# Tuning a minibinder against CasB, one side chain at a time

The starting design is a 64-residue minibinder that rests its second and third helices against the CRISPR-associated protein CasB from Peptostreptococcus. Every structure and binding outcome here is a computational prediction, and none comes from an assay.

The target, possibly a single domain of the protein: MEKTSVFSVTSKMVFKLNALTETPVGKSTLAKFRNSIGKNLEKSTELWPILFENLPEEFLGNGKYITKEENAILLTLQLYALYMQGNSDVTMSVDEDIKFRNIGYSLKVLRASESPSVDRRFNATITSTTVDELVNHLRHMIKILKAKYPKTYIDFPKLAEDIYWFSRGYEDRIRLSWSREYFRR

The starting binder: HKTPREKLREVRDLAARKLPDGPARNIANFVLNKIEKTIDDGADESHILVRLEIVREYIEEKAQ

Backbone model:
């Protein structure tokens, strides 16, 4: 019997979206998530049917309030939409080295460059003090990842879970967790 | 209760029983193969079980 969690809800939504990325409705859905970047949920009215049909009642806010669950899922799906735009074949790649780990593991491939600038960007990401700052840095790194290594697997349900716990006051645990994978030789 | 490998076997069997050859069966099997790799890599048991349950729900939905 499955427990309701940010991980499980995001996993279900990503599973559905992966199956739809080549369809007009899927492309429209991803565009709506991209268009919501920089806006709060209150102003992202085109997303309301998509989110509220898929979010369990216990995750929903009261009045104008966005919950930490809603926010983590929304921010993650915005990153998903950016990564998947023009890149849907990454979900159908057969790669024996695919691992379901955290975003630090995914970003590690950028270190193949001889430039130390990637490490400076990663350090800026993990030293973020707010969720918005964290996600803004992640967005920049994910754009670089897509440009250089577009077939790199990203575990978006795990990312949503990590963003959620970051927002719940477990920032140092998340920073350590991502750093372990990013710097792992 | 059920181990990831036990649930994986159950979900593979379910796909074979309930889905005819076609896109839905191919999707289910593709995702199950990726989940199996995460078991081999020692991924979090609770996450594996969640992912397997999502595939099971997909199979039941497509079988209707």
């Amino acid at each position: 019997m499955e427990k309701t969690s940010v991980f499980s809800v995001t996993s279900k939504m990503v599973f559905k979206l992966n199956a739809l990325t080549e369809t007009p409705v899927g492309k429209s859905t991803l565009a709506k998530f991209r268009n919501s970047i920089g806006k709060n949920l209150e102003k992202s009215t085109e997303l309301w049917p998509i989110l509220f049909e898929n979010l369990p009642e216990e995750f929903l806010g009261n009045g104008k309030y966005i919950t930490k669950e809603e926010n983590a899922i929304l921010l993650t799906l915005q990153l998903y939409a950016l990564y998947m735009q023009g890149n849907s074949d990454v979900t159908m790649s057969v790669d024996e080295d695919i691992k379901f780990r955290n975003i630090g593991y995914s970003l590690k491939v950028l270190r193949a460059s001889e430039s130390p600038s990637v490490d400076r960007r990663f350090n800026a990401t993990i030293t973020s003090t707010t969720v918005d700052e964290l996600v803004n840095h992640l967005r920049h790194m994910i754009k670089i990842l897509k440009a250089k290594y577009p077939k790199t697997y990203i575990d978006f349900p795990k990312l949503a879970e990590d963003i959620y716990w970051f927002s719940r006051g477990y920032e140092d645990r998340i920073r350590l967790s991502w750093s372990r994978e990013y710097f792992r030789r | 209760h059920k181990t990831p490998r036990e649930k994986l076997r159950e979900v593979r069997d379910l796909a074979a029983r309930k889905l005819p050859d076609g896109p839905a069966r191919n999707i289910a099997n593709f995702v199950l193969n990726k989940i199996e790799k995460t078991i081999d890599d020692g991924a979090d048991e609770s996450h594996i079980l969640v992912r397997l349950e999502i595939v099971r729900e997909y199979i039941e939905e497509k079988a209707q």

On the binder's helix 2, F30 lies against target residues T91, M92 and S93, while V31, K34, T38 and D41 meet the target's F15, I98, F100 and K99, respectively. Helix 3 runs along the target helix bearing F7, S8, S11, K12 and F15, and also reaches F100, D155 and E161. Each trial makes one edit to the running best, initially this design.

## 1. How does V50L fare?

Binder V50, on helix 3, sits against the target's F7 and S8. Leucine is predicted to weaken binding sharply, and the variant has no reliable pose. The site may be too snug for a longer side chain.

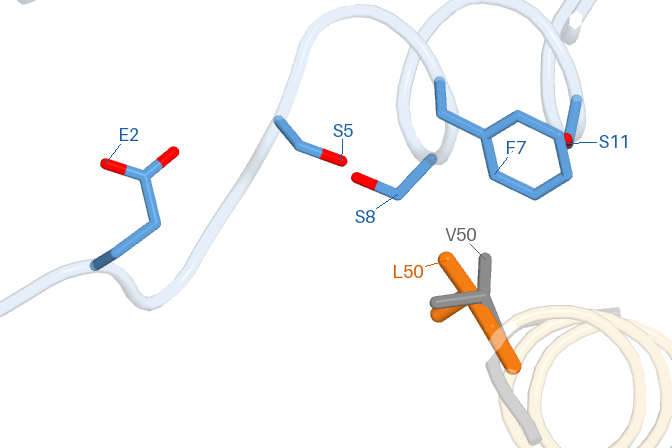
V50L near target F7, S8 and S11, with the old side chain gray, the new one orange and target residues blue. In every panel, a dashed line is a polar contact in that particular model; a bond that most other predictions lack is treated as absent in the text.

## 2. What does R51W do?

Next door, binder R51 touches the target's F7 and F100 and forms a salt bridge with D155. Tryptophan weakens predicted binding. It contacts target F7, S11 and F15 and hydrogen-bonds to S11, which apparently cannot make up for losing F100 and the charge pair.

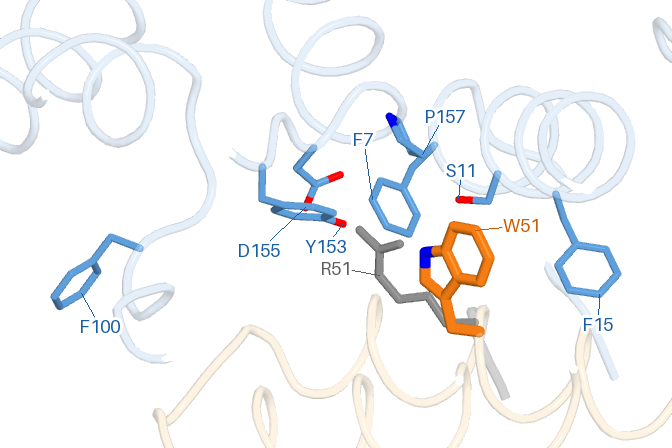
R51W among target F7, S11, F15, F100 and D155.

## 3. What about R51M?

Methionine offers a flexible, uncharged chain where arginine meets target F7, F100 and D155. The predicted loss of binding is large, and the binder cannot be placed with confidence. Both replacements suggest that hydrophobic contact is no substitute for arginine's charge and reach.

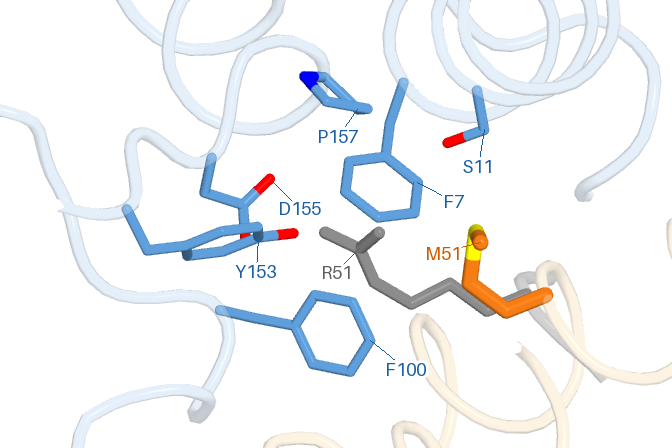
R51M with target F7, F100 and D155.

## 4. How does E57P affect binding?

Binder E57, further along helix 3, makes a salt bridge to target K12. Proline is predicted to weaken binding greatly. No dependable pose emerges, plausibly because proline both removes the charge and interrupts the helix's backbone hydrogen bonds.

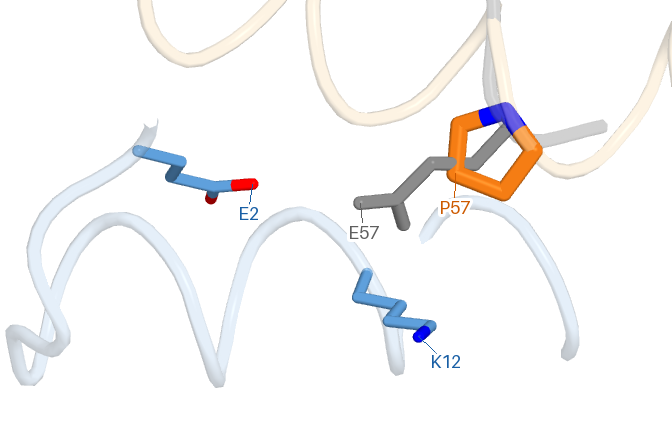
E57P laid onto the earlier design's pose, beside target E2 and K12.

## 5. What happens with I54E?

Binder I54, on helix 3, nestles among the target's S11, K12 and F15. Predicted binding weakens with glutamate. The binder adopts a different pose, in which E54 pairs with target R173. Burying a charge at the original site is probably too costly.

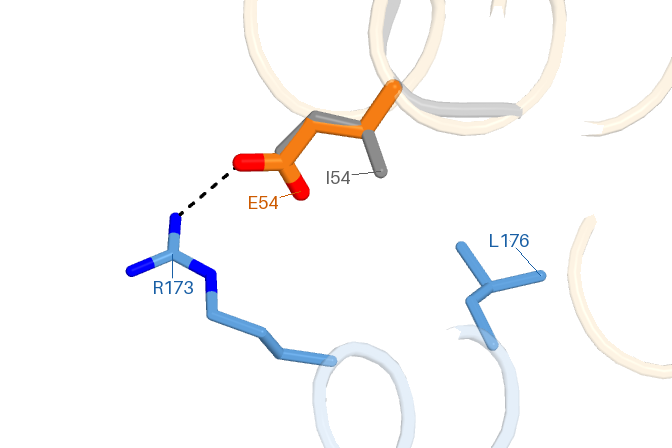
I54E near target R173 and L176, with the old binder laid onto the new pose.

## 6. What does I27F change?

Binder I27, on helix 2, only grazes target F15. Phenylalanine is predicted to strengthen binding, and I27F joins the running best. The ring lies against target F15, N18 and A19, likely covering surface that isoleucine cannot reach.

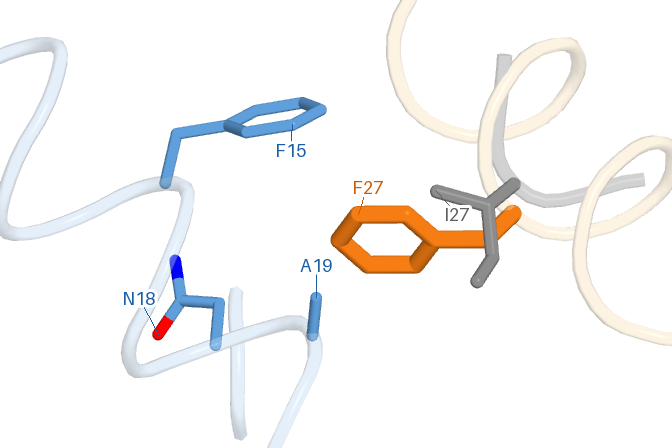
I27F beside target F15, N18 and A19.

## 7. How does F30A compare?

In the running best, F30 on helix 2 leans on target M92. Alanine strengthens predicted binding and is carried forward. It still touches M92, and binder V55 now reaches target F15. Removing the ring may let the helices settle closer to the target.

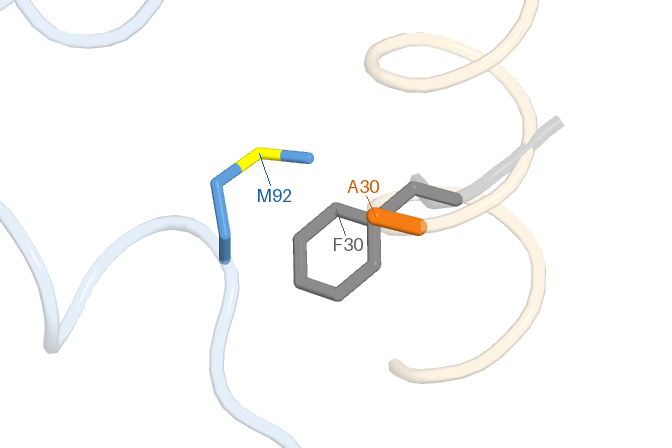
F30A next to target M92.

## 8. What follows from K37A?

Binder K37, on helix 2, rests on target V94. Alanine leaves predicted binding about the same, so the running best keeps lysine. A37 merely brushes target I98 and K99, suggesting that the V94 contact contributes little.

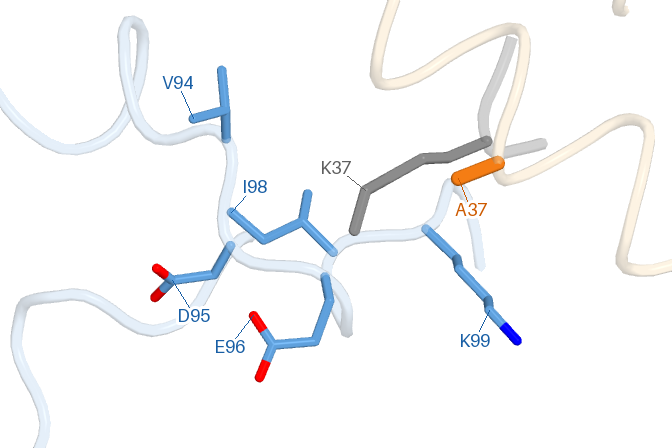
K37A with target V94, I98 and K99.

## 9. Where does A30Y lead?

Binder A30 meets target M92 with just a methyl group for a side chain. Tyrosine is predicted to weaken binding. It spreads over target T91 to V94 and hydrogen-bonds to the backbone there, but binder K34 loses its hydrogen bond to target S93, and binder V55 leaves target F15. Like phenylalanine, it may prop the rest of the interface away.

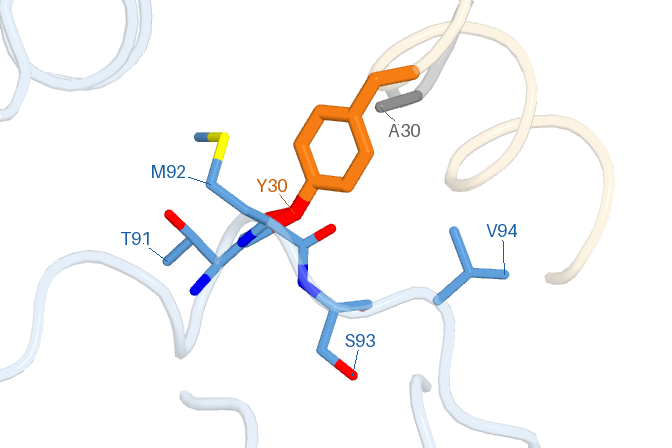
A30Y alongside target T91, M92, S93 and V94.

## 10. What is the effect of Y58M?

Binder Y58, on helix 3, lies against target F15. With methionine, predicted binding is far weaker. M58 still touches F15, while binder F27 loses target N18. Ring-to-ring packing may matter, though these modest contact changes do not explain the size of the drop.

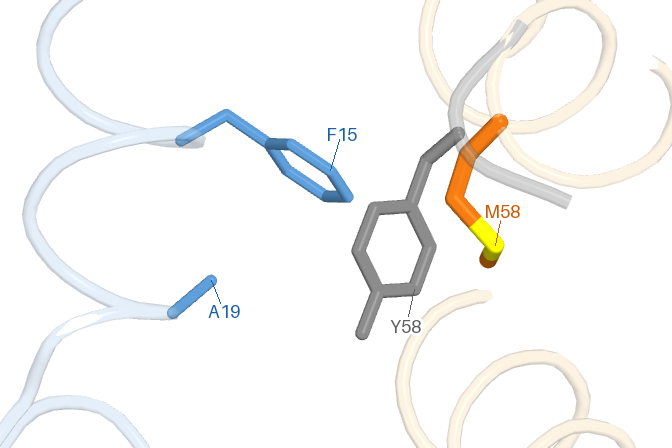
Y58M near target F15 and A19.

## 11. How does F27N turn out?

Binder F27 covers target F15, N18 and A19. Asparagine is predicted to weaken binding. It makes no lasting contact with the target, and the binder's K34 and V55 lose their links to target S93 and F15. Taken with isoleucine, this suggests that the position needs a large nonpolar group to span the gap.

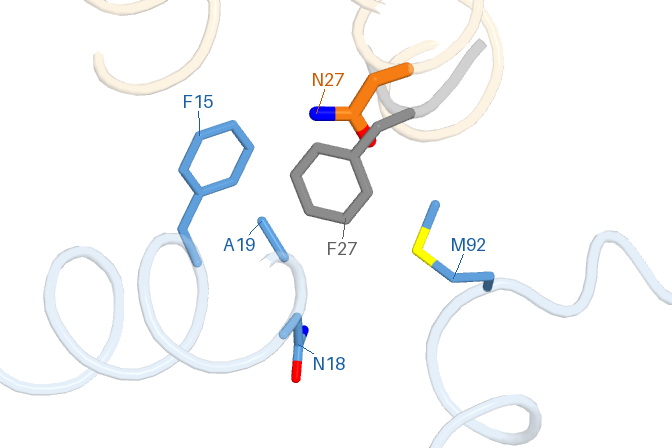
F27N with target F15, N18, A19 and M92.

## 12. What does T38G do?

Binder T38, on helix 2, presses against target F100. Glycine strengthens predicted binding and enters the running best. G38 hardly touches F100, but binder A43, in the loop, and I48, on helix 3, now both meet that ring, although V55 slips off target F15. Glycine usually costs helix stability, but here it seems to open a pocket for F100.

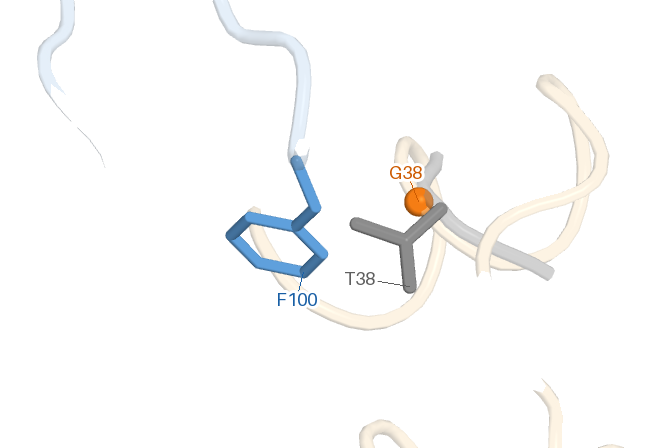
T38G beside target F100.

## 13. What comes of V31N?

Binder V31, on helix 2, contacts target F15. Asparagine is predicted to strengthen binding, and the edit is kept. N31 stays against F15, and binder V55 returns to it. A subtle change in fit may be responsible, but the contacts do not show why a polar residue is preferred.

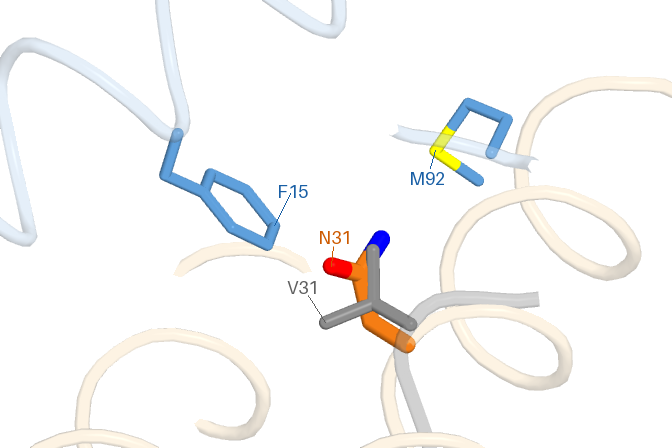
V31N near target F15 and M92.

## 14. How does D41H fare?

Binder D41, on helix 2, forms a salt bridge with target K99. Predicted binding is essentially unchanged with histidine, and the running best stands. H41 rests against K99, while binder E57 loses its salt bridge to target K12. The new packing may offset the lost charge pairs.

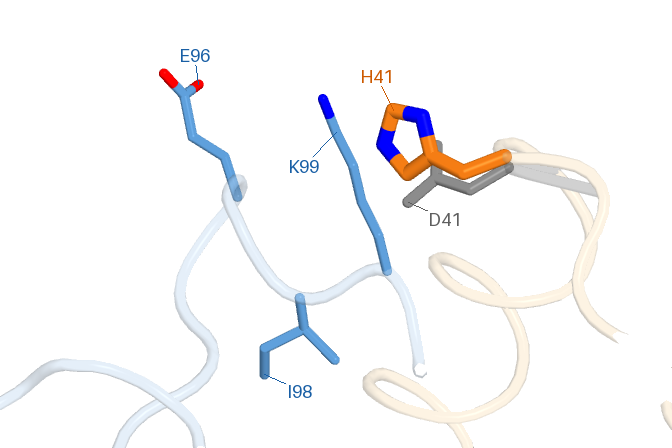
D41H with target E96, I98 and K99.

## 15. What happens with D41P?

Proline now replaces the aspartate that pairs with target K99. Predicted binding holds roughly level, so D41 stays. P41 has no consistent target contact, and binder R51 and V55 lose target F7 and F15, respectively. However, binder D40 picks up salt bridges to target K99 and R101, which may compensate. Proline is also probably easier to accommodate near the end of a helix.

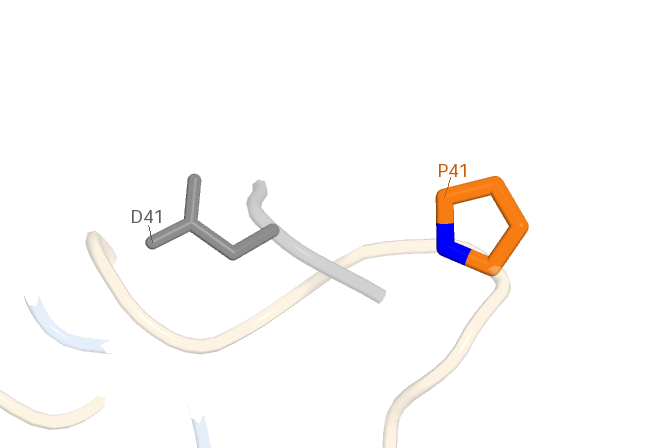
D41P with the old binder laid onto the new pose and no target residue close enough to draw.

## 16. What does G38W change?

Binder G38 makes only glancing contact with target F100. Tryptophan is predicted to weaken binding. It reaches target R101 and Y153, but binder A43, I48 and R51 all lose F100. As with threonine, the side chain seems to occupy room better left to the target's ring.

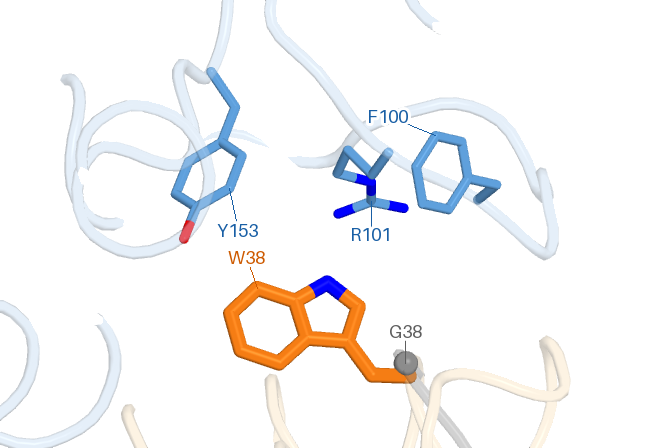
G38W among target F100, R101 and Y153.

## The overall best design

The best design combines I27F/F30A/V31N/T38G. It is predicted to bind far more strongly than the start, and its interface is modelled with confidence.

Its sequence: HKTPREKLREVRDLAARKLPDGPARNFANANLNKIEKGIDDGADESHILVRLEIVREYIEEKAQ

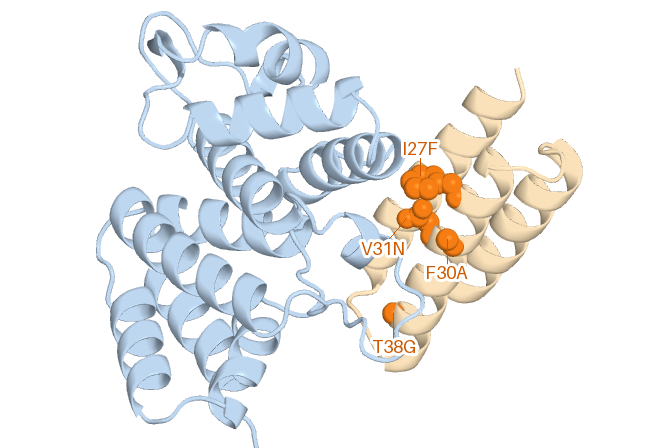
The final complex, with the target pale blue, the binder pale orange and side chains that differ from the start as orange spheres.

## What CasB wants from a binder

The predictions favor a binder built around the target's F7, F15 and F100. Target F15 is surrounded by binder F27, N31, I54, V55 and Y58. Here the preference is for aromatic rings at 27 and 58, a hydrophobic residue at 54, and asparagine over valine at 31. Beside target F7, a compact valine suits binder position 50, and arginine at 51 combines packing with a salt bridge to target D155.

Small side chains are favored at two binder positions: alanine at 30, facing target M92, and glycine at 38, where target F100 meets binder A43 and I48. Positions 37 and 41 tolerate the replacements tried, without predicted gain.

The predictions argue against bulk at 30 or 38, leucine at 50, an uncharged residue at 51, an acid at 54, losing the rings at 27 or 58, and proline in place of the E57 that pairs with target K12. A side chain's own new contacts need to be weighed against those it costs its neighbors.